# Design review: a nanobody against TsaE

The target was the tRNA threonylcarbamoyladenosine biosynthesis protein TsaE from unclassified Deltaproteobacteria, and the binder was a 117-residue nanobody (VHH).

Target sequence: MQITTKSVAETQKFAAALAKKLKRGDIIALTGELGAGKTCLVQGLANGLHIKKKYYVNSPTFTILNIYEGGRYSVYHFDWYRLTSSGAAIDVGLEEYFDGDGISVIEWAEKFPDLLPKRTIWIKMEAVTKTKRKITYAI

Starting nanobody: DVQLVESGGGVVQPGGSLRLSCVASGYPVRLLLMGWYRQAPGKEREKVAHIVTPSVIFYADSAKGRFTISRDESKNTVYLQMNSLRPEDTAAYYCRAFRQETIETYWGQGTLVTVSS

In silico complex, binder last:
């Protein structure tokens, strides 16, 4: 499946609609270059899950893992960008979150694809222009 | 740097209880991924419990319903309350902290728990 969005708002609307189809324990793996809109998509997912407004959804590049609560599901937001080995990703934690009651969302998931179960939903994001994004996904 | 000191281990009869403490220094526990691991003789170290937030907690299947992990930020301490202890719980118990900003893991020296009649 593939869609083109024309703005941040359209990308977030797409992600909010996707969030309505998610269920407990779903894993979303985001791929794409820096600036492709991965964090914008996570913001839309959080909105669609009705995460408490006190959470400011930013890329967890430096924190590795951010947790957002208060919505239909908790969101476990990972960013694997700074990790240099699969061992480091395991040290952050995997099955605690993947087998838990929330939704896992991993930015830069292509760095360690072997750590992800087959049920993982892969979403590729590509910047087409400053405002347009191509989103490729298998729902 | 982060230092972890465990205490509260000992010898207890089956069905008994123990509370383990892990006092952290050098960094606030609220900013660490804190957990308890254990290693029985001849076995690999295994996860027992992790606490990320007061409402996001993981327990290994062997610990569910019997063990409770908690965090006291004012004392910079993480606890493991162990109830209904069994001989199979006999192990060295280790506190672990993971500091995400530096991608560093810290271990305590361990506290021994022996469950025997």
């Amino acid at each position: 499946m593939q869609i083109t969005t024309k703005s941040v708002a359209e990308t977030q609307k797409f992600a909010a609609a996707l969030a309505k189809k998610l269920k407990r324990g779903d894993i979303i793996a985001l791929t794409g270059e820096l600036g492709a809109g991965k964090t914008c998509l996570v913001q839309g997912l959080a909105n669609g899950l009705h995460i408490k407004k006190k959470y400011y959804v930013n890329s967890p590049t430096f924190t590795i893992l951010n947790i957002y609560e208060g919505g239909r599901y908790s969101v476990y937001h990972f960013d694997w960008y700074r990790l240099t080995s699969s061992g480091a990703a395991i040290d952050v934690g995997l099955e605690e979150y993947f087998d838990g009651d929330g939704i896992s969302v991993i930015e830069w998931a292509e760095k360690f694809p072997d750590l992800l179960p087959k049920r993982t939903i892969w979403i590729k994001m590509e910047a087409v222009t400053k405002t347009k994004r191509k989103i490729t996904y298998a729902i | 740097d982060v230092q972890l000191v465990e205490s509260g281990g000992g010898v207890v009869q089956p069905g008994g209880s123990l509370r383990l403490s892990c006092v952290a220094s050098g960094y606030p526990v609220r900013l660490l991924l804190m957990g308890w691991y254990r290693q029985a003789p001849g076995k690999e170290r295994e996860k027992v419990a992790h606490i990320v937030t007061p409402s996001v907690i993981f327990y290994a299947d062997s610990a569910k319903g019997r063990f409770t992990i908690s965090r006291d930020e004012s004392k910079n301490t993480v606890y493991l309350q162990m109830n209904s202890l069994r001989p199979e719980d006999t192990a060295a118990y280790y506190c672990r902290a993971f500091r995400q900003e530096t991608i560093e893991t810290y271990w305590g020296q361990g506290t021994l728990v022996t469950v025997s009649s």

Residues are numbered sequentially along each chain, not by an antibody scheme. All structures and binding effects here were computed, not observed.

The site combined hydrophobic side chains with exposed acids. In the starting model, the nanobody's CDR2 laid V52 against target I67 and Y97, and V56 against target I67 and Y76, while its S55 hydrogen-bonded to target E69. The target's helical E96 met the binder through a salt bridge from framework K47, a hydrogen bond from H50 and packing from F58.

In CDR3, R96 bonded to the backbone of target D91, and F98 covered target D91 and V92, the latter shared with L33 of CDR1. Binder Q100 bonded to the backbone of target T63 and L65, the backbone of binder E101 bonded to target R82, and binder I103 rested against target R82 and L83.

A script chose the swaps, and each variant was built on and compared with the working design, the best one up to that point.

## 1. F58Y+R96L

Checked in silico, F58Y+R96L looked like a major downgrade. Binder F58 had leaned on target E96, and binder R96 had bonded to the backbone of target D91. The variant could not be placed reliably, so its contacts were unknown. Leucine cannot make arginine's side-chain hydrogen bond, and tyrosine adds a hydroxyl that needs room and a partner, so either swap could have been responsible. The starting design stayed.

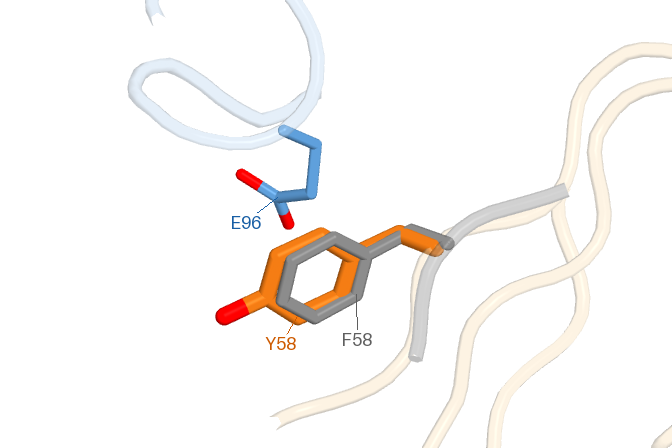
F58Y beside target E96, with the old side chain in gray, the new one in orange and target residues in blue, as in all the close-ups. Throughout, dashed lines are the polar contacts of just the one model drawn; the text goes by what most predictions agree on, which may be fewer bonds.

## 2. S55N+T105V

Grafting S55N+T105V onto the working design improved its predicted grip. Binder N55 only grazed target E69, where serine had made a hydrogen bond, but binder T53 picked up a bond to that glutamate. In CDR3, V105 settled against target D91, which threonine had hardly reached. Binder K47 lost its packing against target E96.

The gain may have come from a closer fit at target D91 or from the rearranged bonding to target E69; the swaps were not tested apart. Both were carried forward.

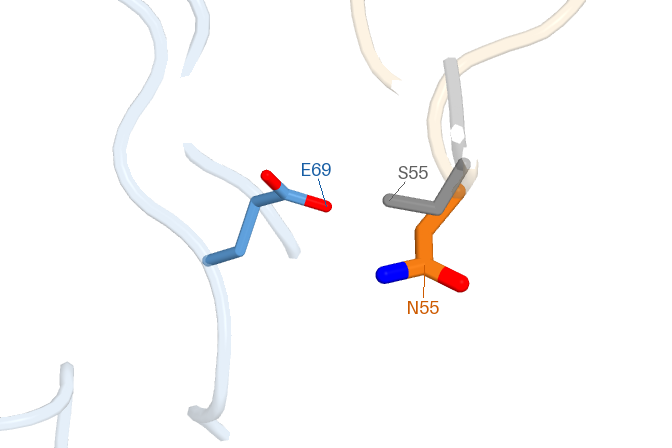
S55N beside target E69.

## 3. I103W

Modeling suggested that, upon I103W, the binder lost much of its affinity. This CDR3 isoleucine had nestled against target I64, R82 and L83, and with tryptophan there the model found no dependable binding arrangement. The patch offered aliphatic surface, including the stem of the arginine, and the broad, rigid indole was probably too large for it. Isoleucine was retained.

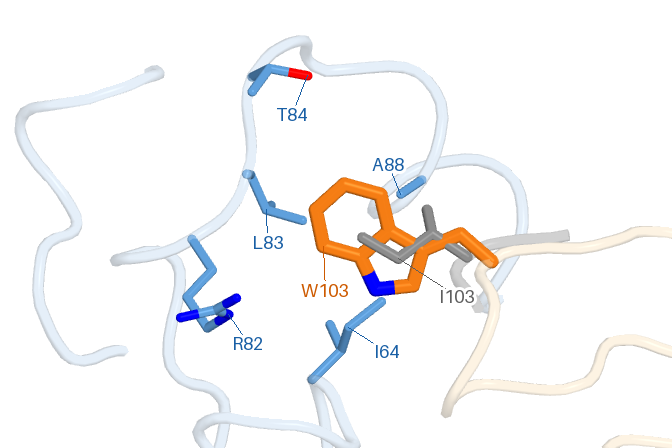
I103W among target I64, R82, L83, T84 and A88.

## 4. V56L+F58D

In silico, V56L+F58D came out as a severe downgrade. In CDR2, V56 had touched target I67 and E69, and F58 had lain against target E96. No trustworthy complex emerged for the variant. Aspartate removed a ring and put a negative charge near a target glutamate, a plausible source of repulsion, though the longer leucine may also have fitted poorly. Neither swap was kept.

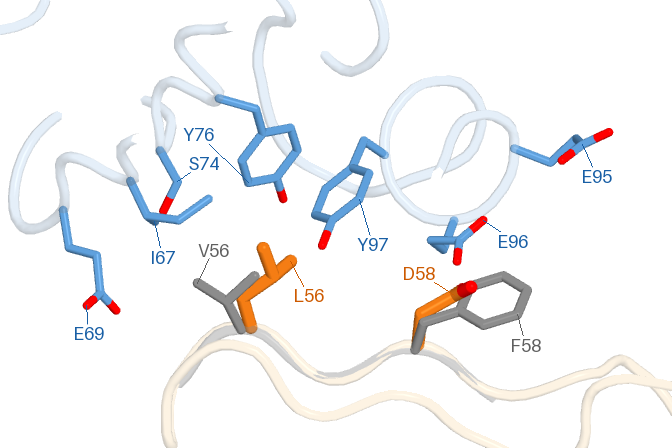
V56L+F58D laid onto the earlier design's pose, with target residues including I67, E69, Y76, E96 and Y97.

## 5. H50N+E101D

Adding H50N+E101D tightened the modeled grip on the target. Binder N50 kept the hydrogen bond that histidine had made to target E96, and binder D101 kept the backbone bond to target R82. Binder K47 regained its packing against target E96.

The unchanged contacts at the swapped positions did little to explain the gain. The smaller asparagine may have let the neighboring lysine settle, but neither swap could be credited alone. Both entered the working design.

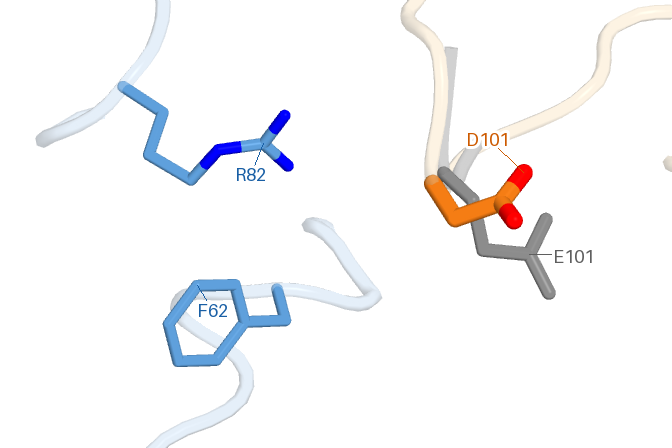
E101D with target F62 and R82.

## 6. I103W

Modeling of I103W on the updated working design indicated a steep loss of affinity. Binder I103 had still been seated against target I64, R82 and L83, and the tryptophan variant again could not be positioned with confidence. Getting the same result with a different residue at nearby binder position 101 strengthened the inference that the indole itself was the problem. The swap was dropped.

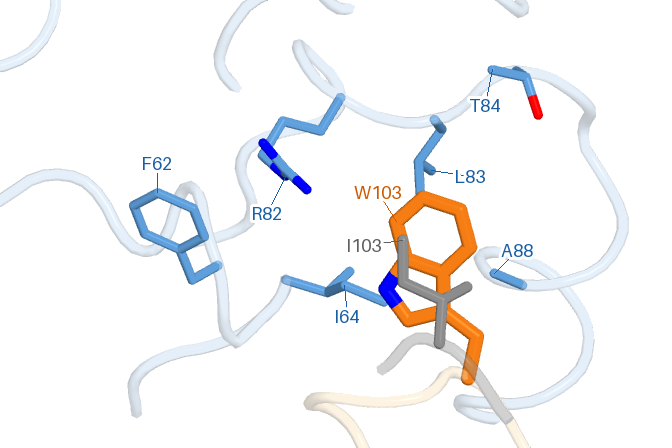
I103W with target F62, I64, R82, L83, T84 and A88.

## 7. N50R+F58I

A computational check marked N50R+F58I as a large downgrade. Binder N50 had hydrogen-bonded to target E96, while binder F58 spanned target Y76, E96 and Y97. The variant's placement was too uncertain to read contacts from.

Arginine might seem a natural partner for glutamate, but binder K47 already supplied that charge, and a long side chain may have crowded the spot. Isoleucine also lacked the flat ring that had met the target's tyrosines. The working design was unchanged.

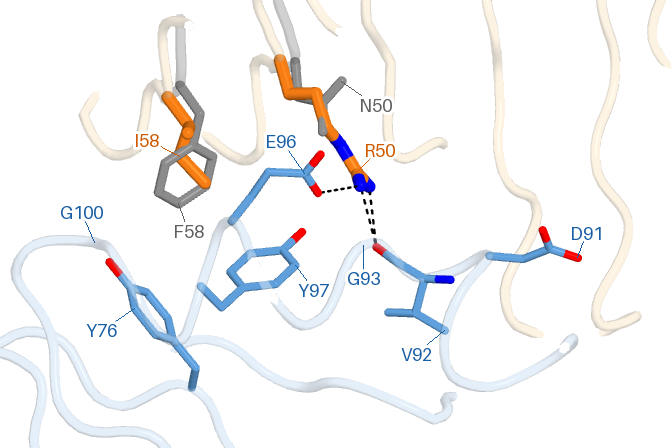
N50R+F58I with target residues including Y76, D91, V92, E96 and Y97.

## 8. V56N

Putting V56N into the working design loosened its predicted grip. Binder V56 had rested against target E69. Asparagine hydrogen-bonded to target E69 and Y76 and touched target I67, while binder T53 lost its own contact with that isoleucine.

New hydrogen bonds did not mean a better design. A polar group gives up water to make them, and here they may not have repaid that cost or the disturbance to binder T53. Valine stayed.

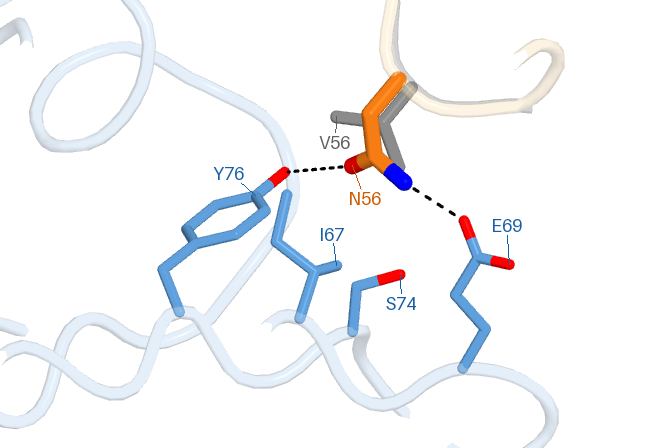
V56N with target I67, E69, S74 and Y76.

## 9. I103S+V105L

With I103S+V105L, the binder was predicted to lose affinity. Binder S103 only skimmed target I64, L83 and A88, where isoleucine had fitted against target I64, R82 and L83. Binder L105 made only slight contact with target D91, despite being larger than valine, and binder T53 came away from target I67.

Both CDR3 positions thus lost packing, plausibly because serine was too small and polar and leucine branched in a less suitable place. The pair was discarded.

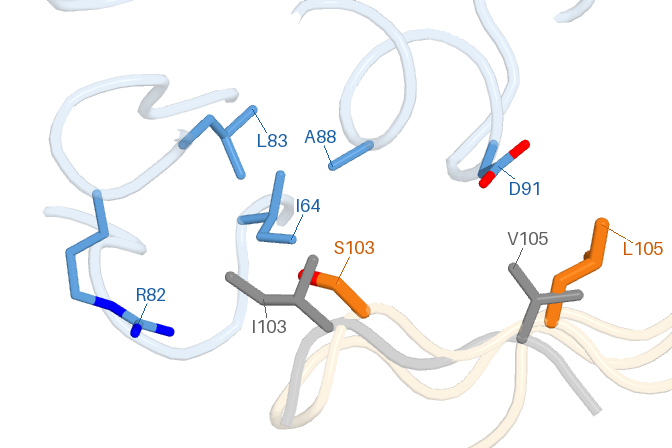
I103S+V105L with target I64, R82, L83, A88 and D91.

## 10. V56I

Checked in silico, V56I looked like a downgrade. Isoleucine kept valine's contact with target E69 and also reached target I67, but binder T53 lost both its packing against target I67 and its hydrogen bond to target E69. As with asparagine, a larger residue at position 56 appeared to gain contact at its neighbor's expense. The working design kept valine.

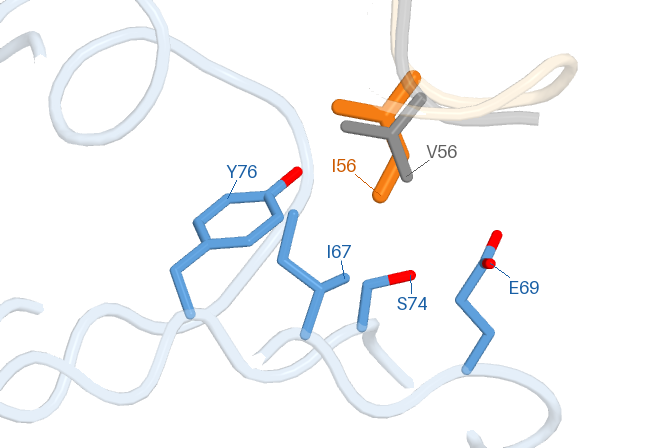
V56I with target I67, E69, S74 and Y76.

## 11. V52I+F58V

Grafting on V52I+F58V greatly weakened the computed grip. Binder I52 met target I67 and Y97 just as valine had. Binder V58, however, gave up the ring's contacts with target Y76, E96 and Y97 and touched target D99 instead. Target E96 also lost its salt bridge to binder K47 and its hydrogen bond to binder N50.

This suggested that the phenylalanine helped organize the polar contacts around it, although added bulk at position 52 could also have shifted them. Neither swap was carried forward.

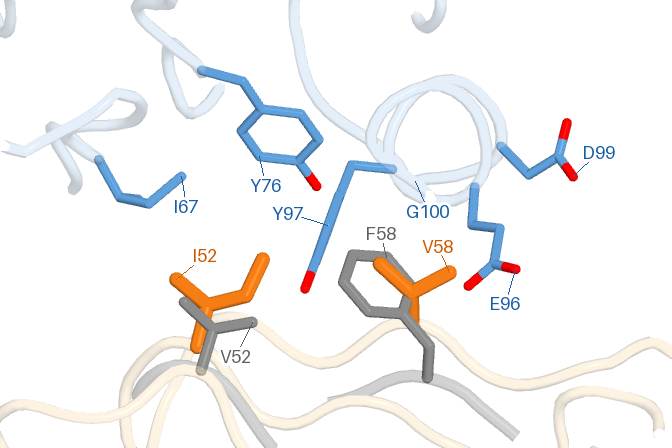
V52I+F58V with target I67, Y76, E96, Y97, D99 and G100.

## 12. F98Y

Modeling suggested that F98Y cost the binder a great deal of affinity. Both the old and new CDR3 rings lay against target D91 and V92, so the contacts did not explain the loss. The only chemical difference was a hydroxyl, which may have been buried without a good partner. Phenylalanine was retained.

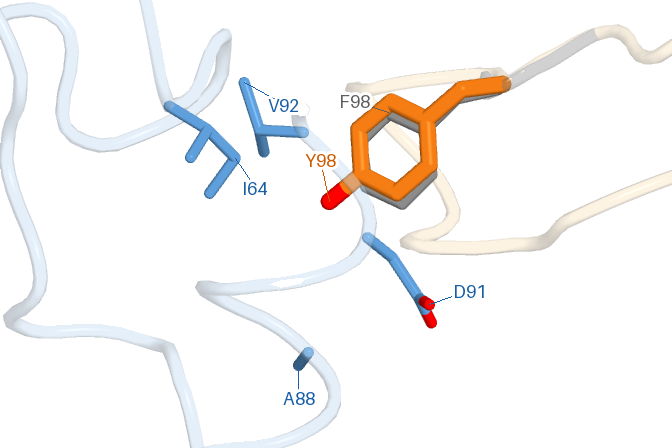
F98Y with target I64, A88, D91 and V92.

## 13. T53N+F58R

In silico, T53N+F58R registered as a major downgrade. Binder T53 had contacted target I67 and E69 and hydrogen-bonded to the latter, while binder F58 had covered target Y76, E96 and Y97. The model did not settle on a credible complex for the variant.

Asparagine lacks threonine's methyl group, and arginine replaced an aromatic ring with a flexible, charged chain. Any attraction to the target's nearby acids was apparently not enough to compensate. Both swaps were set aside.

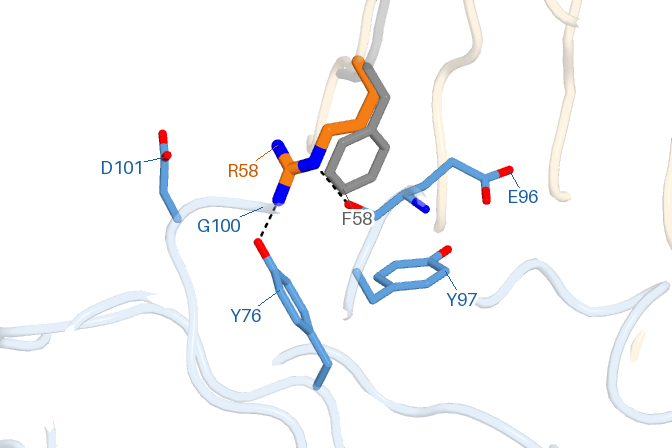
F58R with the target's Y76, E96, Y97, G100 and D101.

## 14. V52P

Introducing V52P strengthened the predicted grip on the target. Proline sat against target I67 and Y97, as valine had, so no new contact accounted for the gain. Its compact ring preserves nonpolar surface while restricting the backbone, and it may have held CDR2 in a shape suited to binding. V52P joined the working design.

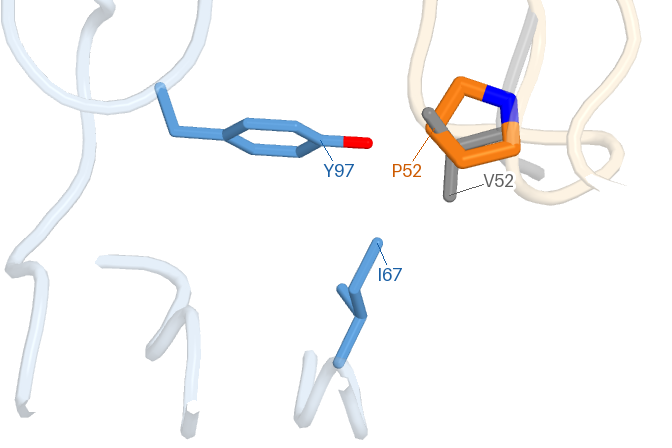
V52P with target I67 and Y97.

## 15. P52R+F98E

Upon P52R+F98E, the modeled affinity fell sharply. Binder P52 had contacted target I67 and Y97, and binder F98 had covered target D91 and V92. No reliable docking was obtained for the variant. Both swaps put charge where nonpolar side chains had been, and the glutamate could also have been repelled by target D91. Neither was adopted.

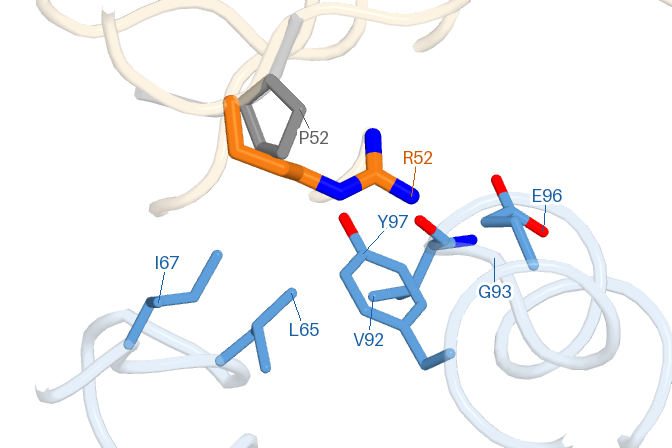
P52R laid onto the earlier design's pose, with target residues including L65, I67, V92, E96 and Y97.

## 16. P52I+I103G

Checked computationally, P52I+I103G looked like a severe downgrade. Binder P52 had met target I67 and Y97, and binder I103 had met target I64, R82 and L83; the variant's binding mode was unresolved. Glycine removed the side chain from the CDR3 contact, and isoleucine removed proline's restraint on CDR2. Lost packing and looser loops were both plausible causes, and the working design stood.

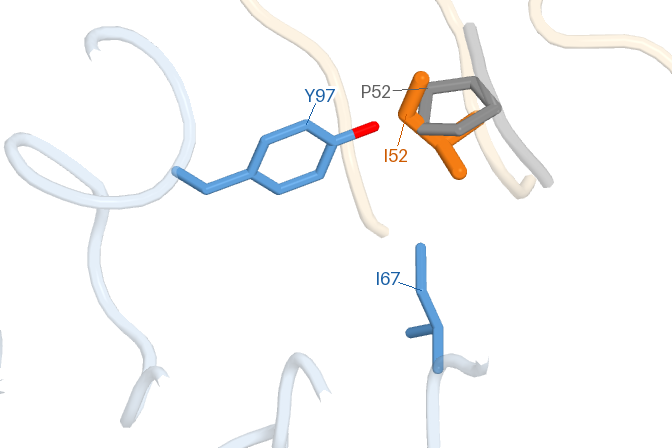
P52I with target I67 and Y97.

## The resulting design

The best design overall was variant 14, which carried H50N+V52P+S55N+E101D+T105V. It was predicted to be far better than the starting nanobody, and its interface was modeled with confidence.

Final sequence: DVQLVESGGGVVQPGGSLRLSCVASGYPVRLLLMGWYRQAPGKEREKVANIPTPNVIFYADSAKGRFTISRDESKNTVYLQMNSLRPEDTAAYYCRAFRQDTIEVYWGQGTLVTVSS

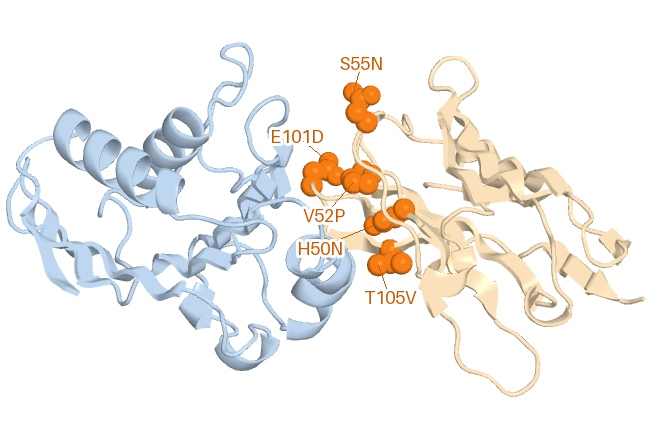
The whole final complex, with the target in pale blue, the binder in pale orange and the side chains that differ from the start as orange spheres.

## What this target wants from a binder

Around target E96, the predictions favored a lysine at binder position 47 for the salt bridge, a compact hydrogen-bonding residue at 50 and a phenylalanine at 58 that also reached target Y76 and Y97. Every variant that replaced F58 fared far worse, although each carried a second swap. Along target I67, E69 and Y97, the models preferred small CDR2 residues: proline at 52, a hydrogen-bonding threonine at 53 and valine at 56.

At target D91 and V92, the favored binder offered L33, the charged R96, the plain aromatic ring of F98 and the small, branched V105. Its Q100 bonded to the backbone of target T63 and L65, and its main chain at 100 and 101 engaged target R82. A medium-sized aliphatic side chain, binder I103, suited target I64, R82 and L83. Binder L33, K47 and Q100 were never swapped, so their roles rested on modeled contacts alone.

The predictions argued most directly against tryptophan at binder position 103, tyrosine at 98, and isoleucine or asparagine at 56. Paired swaps also cautioned against shrinking 103, lengthening 50, or putting charge at 52, 58 or 98. Overall, they favored modest changes that preserved the nonpolar packing and the bonds to target E69, D91 and E96.